# Fitting a nanobody to a cubilin CUB domain

How can one binding surface cover exposed hydrophobic side chains while satisfying the charged groups and backbone beside them? That is the problem posed by this site, made mostly of loops, on a CUB domain of rat cubilin.

Target sequence: CGGRIMTDSSDTIFSPLYPHNYLHNQNCSWIIEAQPPFNHITLSFTHFQLQNSTDCTRDFVEILDGNDYDAPVQGRYCGFSLPHPIISFGNALTVRFVTDSTRSFEGFRAIYSAS

Starting nanobody: QVQLVESGGGLVQAGGSLRLSCAASGSISSILRMGWYRQAPGKQRDFLAVIYFNGNTFYADSVKGRFTISRDNAKNTAYLQMNSLKVEDTAVYYCAASLFSRVEEMYWGQGTQVTVSS

Modelled complex:
């Protein structure tokens, strides 16, 4: 699950098995980079249902502002509320999807766009 | 609502150093992130560096090791220390920022010229 994506347009990423409940013990990463001449990636969620927990320490989607795992964390999200739209500062976002050994839900559907 | 003003640009010889400043003003809530882009004539605007409120940074490969970004949260100001400057660093340098309240929006400065001569 996950992978590297170079894009000049829009497309969709999903939690594995979406719209069915996601698997336990997942660790997926999408590195999404804008193809020149575009400078930014925008990410918008259209569906979001993850196990809720204090500080999202169990199941979460984490957005990194860059193209590697050392990039700053923009935000970490769990529960059932849609995250607000996100724009990368530079030309890439990294999306991590991590789940623990218990409870699963429908997961997420998100649209990324180069701009 | 938010205004960004760059300063510190100018003419410098290759191998030299320059420090840029970006001051944010206006009706400011906390600034989540601040950073720098540059644009040479006839080229696309390039990302350089970003710093988050908590101090975490990310750099473009082209400037890693030569440029250092920092911020003073009390002054709502970001700094770009540019060392070992090359002629290829000649560009207009732009500051950009996002607020905690609206991360999907970026505010941009007017730019400051940096010219590196050999």

All structures and binding effects here are computed, and however plausible, none has been measured. Numbering is sequential along each chain, not an antibody scheme. Each variant is made from the best design so far, called the current lead, and compared with it.

## The CDR2 aromatics and CDR3

Problem: What does Y52T do in CDR2?

Solution: Predicted affinity falls sharply. The nanobody's Tyr52 hydrogen-bonds to target Asp65 and lies against Pro72 and Gln74, whereas the variant has no reliable pose. Threonine keeps a hydroxyl but probably lacks the reach.

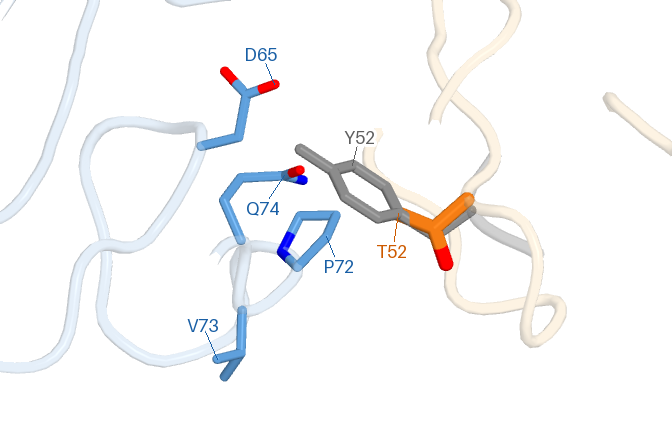
Y52T near target Asp65, Pro72 and Gln74, with the old side chain gray, the new one orange and target residues blue. Throughout, dashed lines are the polar contacts of just the one model drawn; the discussion ignores those that don't recur across predictions.

Problem: How does F58W in CDR2 fare with A96I in CDR3?

Solution: The variant scores about level with the current lead and is not kept. Trp58 retains target Asp68, Ala71 and Pro72, trading Gly66 for Asp70. Ile96, like alanine, touches target Phe89. The added bulk seems tolerated without net benefit.

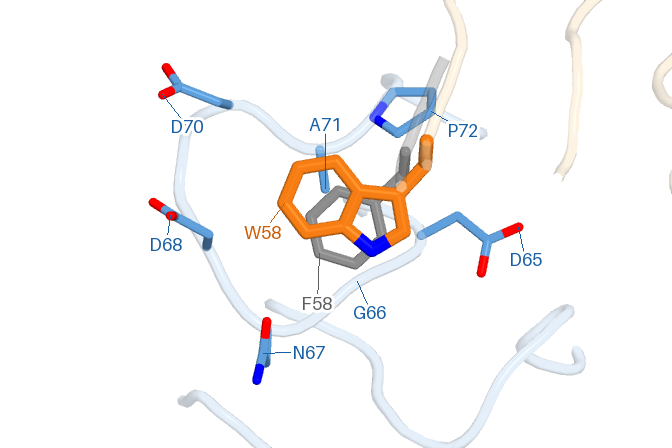
F58W beside target Gly66, Asp68, Asp70, Ala71 and Pro72.

Problem: What follows from V103P and M106L in CDR3?

Solution: Predicted affinity rises, and both changes carry forward. Val103 touches target Gln74; Pro103 instead meets His84 and forms a backbone-to-backbone hydrogen bond with Ile87. Leu106 keeps methionine's contact with target Phe89 and adds Ile87, while the nanobody's Glu104 gains target Ile86. Proline may steady the loop as leucine fills out the hydrophobic contact, but their contributions cannot be separated.

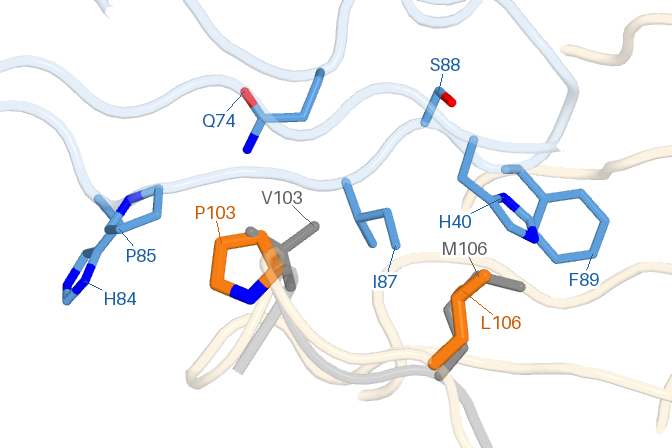
V103P and M106L with target Gln74, His84, Ile87 and Phe89.

## CDR1

Problem: What happens with R33I?

Solution: It scores far below the current lead, with no dependable pose. Arg33 forms a salt bridge with target Asp65 and a hydrogen bond to the Ile87 backbone. Isoleucine's side chain can do neither, which likely explains the drop.

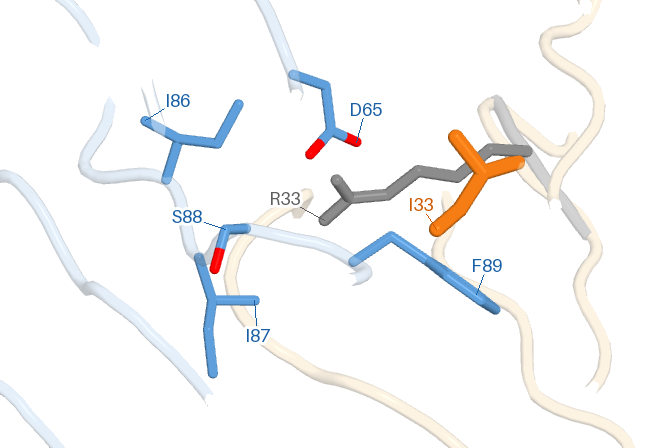
R33I laid onto the earlier pose, near target Asp65, Ile87 and Phe89.

Problem: How does G35V compare?

Solution: Predicted affinity falls steeply, and the binding pose becomes uncertain. Gly35 only grazes target Phe89. Having no side chain may be its value, leaving space that valine would crowd.

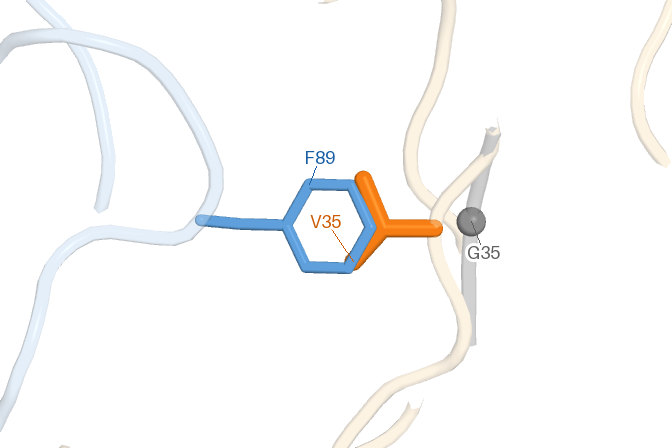
G35V laid onto the earlier pose, beside target Phe89.

Problem: What is the effect of L32N?

Solution: This variant scores above the current lead and replaces it. Leu32 merely brushes target Gln74, and Asn32 has no consistent partner. The nanobody's Tyr52 also loses target Gln74, and its Glu104 loses Ile86. These contacts do not explain the gain.

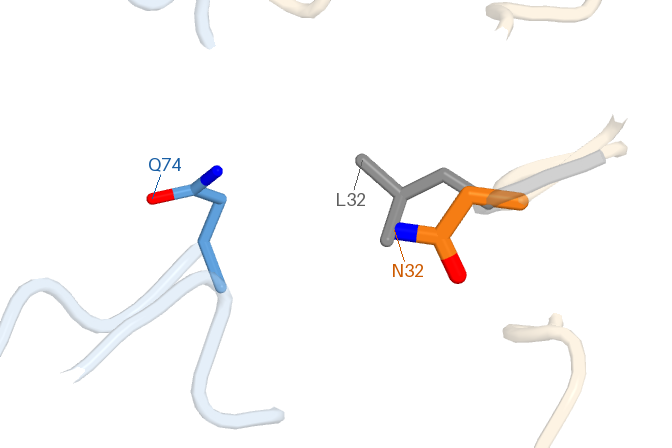
L32N near target Gln74.

## CDR2 and CDR3 on the target's loops

Problem: What comes of pairing Y52L with E104D?

Solution: Predicted affinity falls. Leu52 keeps target Pro72 but loses Asp65. Glu104 hydrogen-bonds to target His84 and, through its backbone, to Pro85; the shorter Asp104 only rests against Pro85. Lost hydrogen bonds at either position could be responsible.

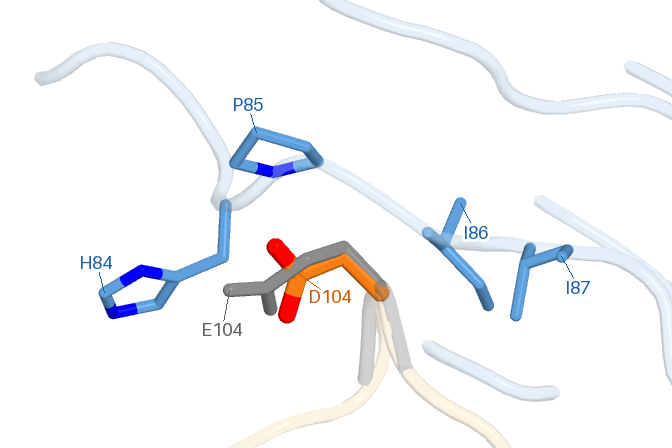
E104D beside target His84 and Pro85.

Problem: How does V50A in CDR2 fare with L106N?

Solution: The pair scores far below the current lead and yields no trustworthy pose. Val50 and Leu106 both contact target Phe89, with Leu106 also covering Ile87. Shrinking one and making the other polar probably weakens this hydrophobic cluster.

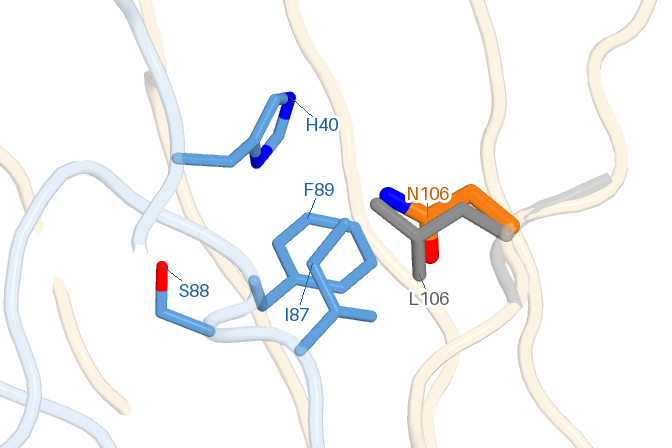
L106N laid onto the earlier pose, near target Ile87 and Phe89.

Problem: What do F58Y and A96Q do together?

Solution: A large fall in predicted affinity results, leaving the pose unresolved. Phe58 lies on the target's Gly66–Pro72 loop, and Ala96 touches target Phe89. Either new polar group might be buried without a partner.

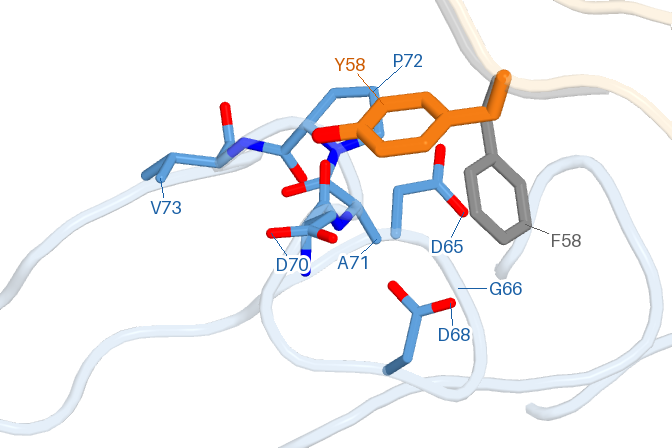
F58Y laid onto the earlier pose, near target Gly66, Asp68, Ala71 and Pro72.

Problem: Where does L106Y leave the design?

Solution: It scores far below the current lead. Tyr106 keeps leucine's contacts with target Ile87 and Phe89 and adds hydrogen bonds to the Ser88 and Phe89 backbone. However, the nanobody's Glu104 loses its bonds to target His84 and Pro85. The larger ring may displace CDR3, showing that a local gain can carry a cost nearby.

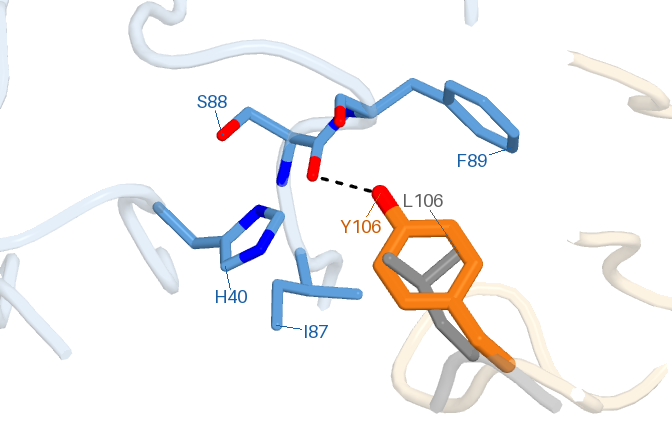
L106Y with target Ile87, Ser88 and Phe89.

Problem: What happens with V50T and E104T?

Solution: Predicted affinity falls a long way. Thr50 still touches target Phe89, but with a hydroxyl replacing a methyl. Thr104 contacts target Pro85 and Ile86 without glutamate's hydrogen bonds. The nanobody's Pro103 loses target His84, Leu106 trades Ile87 for His40, and Tyr52 gains a hydrogen bond to Gln74. A shifted CDR3 or added polarity beside Phe89 could be the cause.

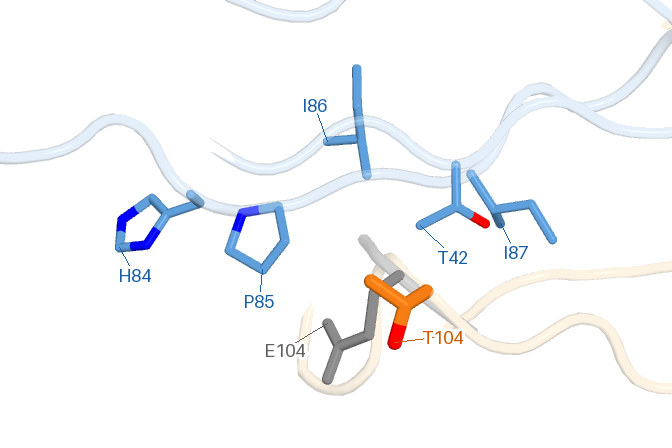
E104T beside target His84, Pro85 and Ile86.

## Around target Asp65, Pro72 and Phe89

Problem: How do V50L and N56D compare in CDR2?

Solution: Predicted affinity rises, making this the current lead. Leu50 keeps valine's contact with target Phe89 and also reaches Asp65. Asp56 touches target Pro72, as asparagine does, and the nanobody's Tyr52 regains target Gln74. Fuller packing by leucine is plausible, although neither change is tested alone.

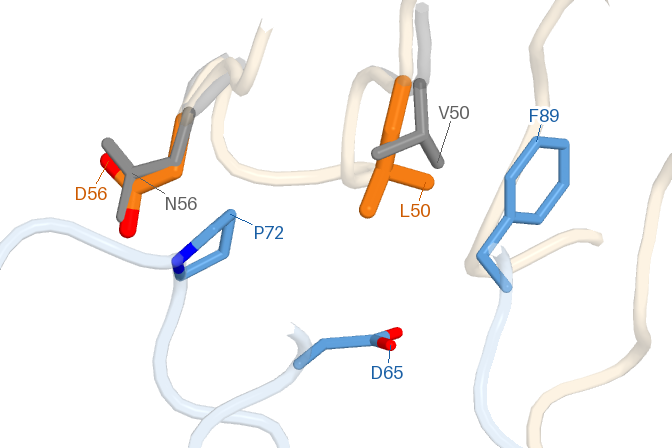
V50L and N56D with target Asp65, Pro72 and Phe89.

Problem: What follows from R33L with P103S?

Solution: The variant scores far below the current lead and cannot be placed reliably. Leucine forfeits Arg33's bonds to target Asp65 and Ile87, echoing R33I. Serine may also loosen CDR3 where Pro103 meets target His84, Ile86 and Ile87.

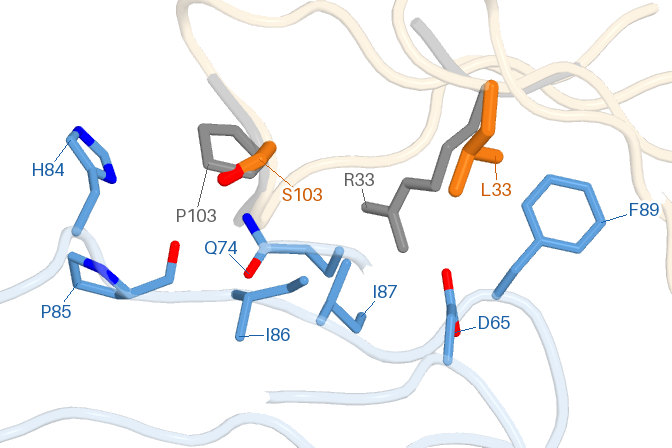
R33L and P103S laid onto the earlier pose, near target Asp65, His84, Ile86 and Ile87.

Problem: What is the result of L50R with F58L?

Solution: Predicted affinity falls heavily, and no convincing pose emerges. Leu50 sits between target Asp65 and Phe89, where arginine may be too bulky despite the nearby negative charge. Leu58 also gives up the ring covering the target's Gly66–Pro72 loop.

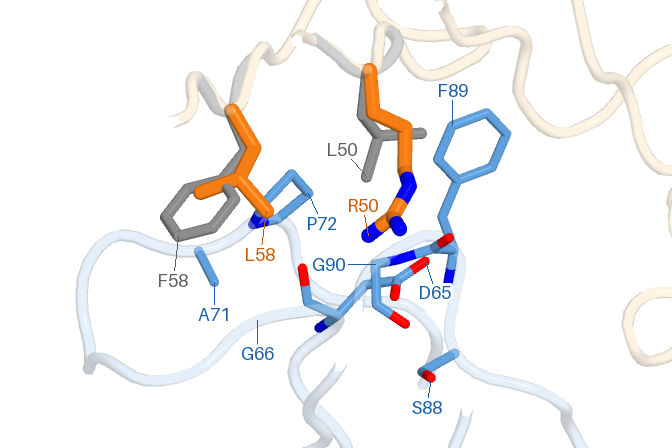
L50R and F58L laid onto the earlier pose, near target Asp65, Pro72 and Phe89.

Problem: And Y52H with F58L?

Solution: This pair scores below the current lead. His52 loses target Asp65 and Gln74, and Leu58 loses Gly66, Asp68 and Ala71, leaving both on Pro72 alone. The smaller side chains apparently cover too little. Still, a pose survives with Leu58, suggesting that Arg50 contributes to the previous, larger drop.

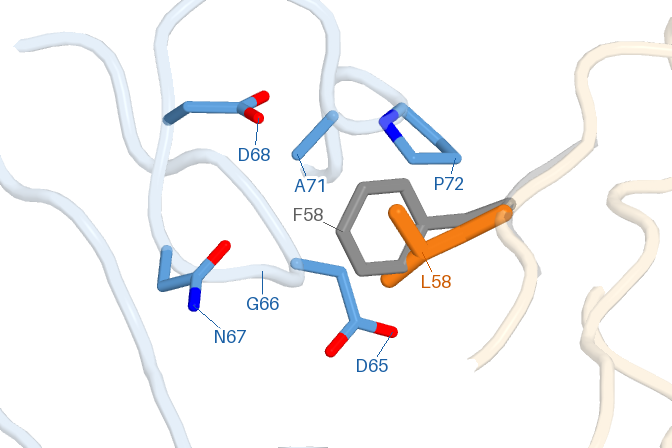
F58L beside target Gly66, Asp68, Ala71 and Pro72.

Problem: How do D56L and A96T fare?

Solution: Predicted affinity falls markedly. Position 56 still touches target Pro72 and position 96 still touches Phe89, which the nanobody's Arg33 now contacts too. The contacts offer no clear explanation. Since Ile96 is tolerated in an earlier pair, threonine's polarity is a likelier problem than its size, but Leu56 could equally be responsible.

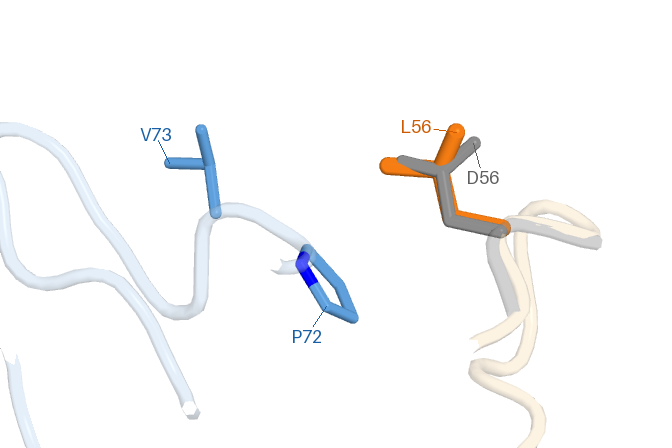
D56L near target Pro72 and Val73.

Problem: What does G35H do alongside F58Y?

Solution: The variant scores far below the current lead, without a settled pose. Histidine probably crowds target Phe89, which Gly35 only skims. Tyr58 adds a hydroxyl by the target's Gly66–Pro72 loop, but its effect is never isolated.

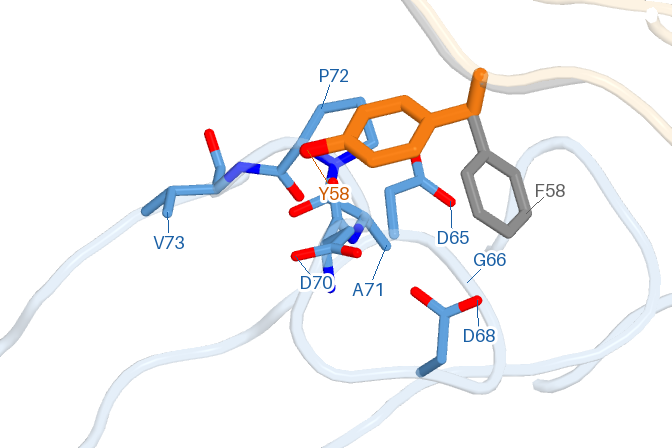
F58Y laid onto the earlier pose, near target Gly66, Asp68, Ala71 and Pro72.

## The whole interface

The best design carries L32N, V50L, N56D, V103P and M106L. It scores far above the start, and its interface is predicted with confidence.

Final nanobody: QVQLVESGGGLVQAGGSLRLSCAASGSISSINRMGWYRQAPGKQRDFLALIYFNGDTFYADSVKGRFTISRDNAKNTAYLQMNSLKVEDTAVYYCAASLFSRPEELYWGQGTQVTVSS

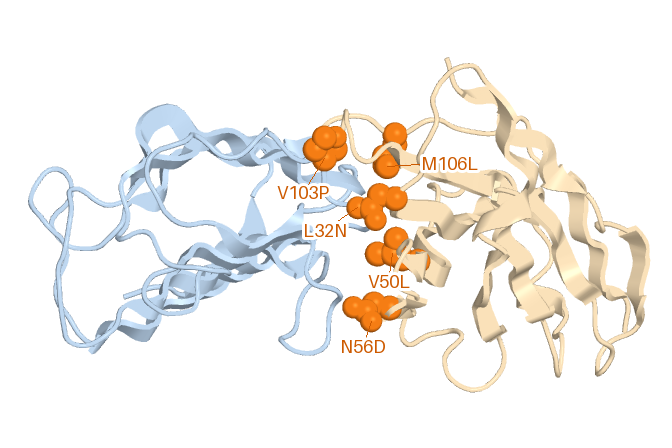
The final complex, with the target pale blue, the nanobody pale orange and side chains differing from the start as orange spheres.

The predictions favor a snug, largely nonpolar enclosure for target Phe89, built from the nanobody's Leu50, Ala96 and Leu106 and its untested framework residues Tyr37 and Phe47. Glycine at 35 appears to leave necessary room.

For target Asp65, they favor arginine's charge at nanobody position 33 and tyrosine's long-reaching hydroxyl at 52. The neighboring target loop suits phenylalanine, or possibly tryptophan, at 58. Along target His84 to Ile87, the preferred CDR3 has proline at 103 and glutamate at 104. Asn32 and Asp56 are retained, though their roles are unclear.

The modelled results argue against removing the charge at 33, enlarging 35, shortening 52 or placing tyrosine at 106. Paired changes also suggest avoiding a shorter side chain at 104 and polar replacements at 50, 96 and 106, which surround target Phe89.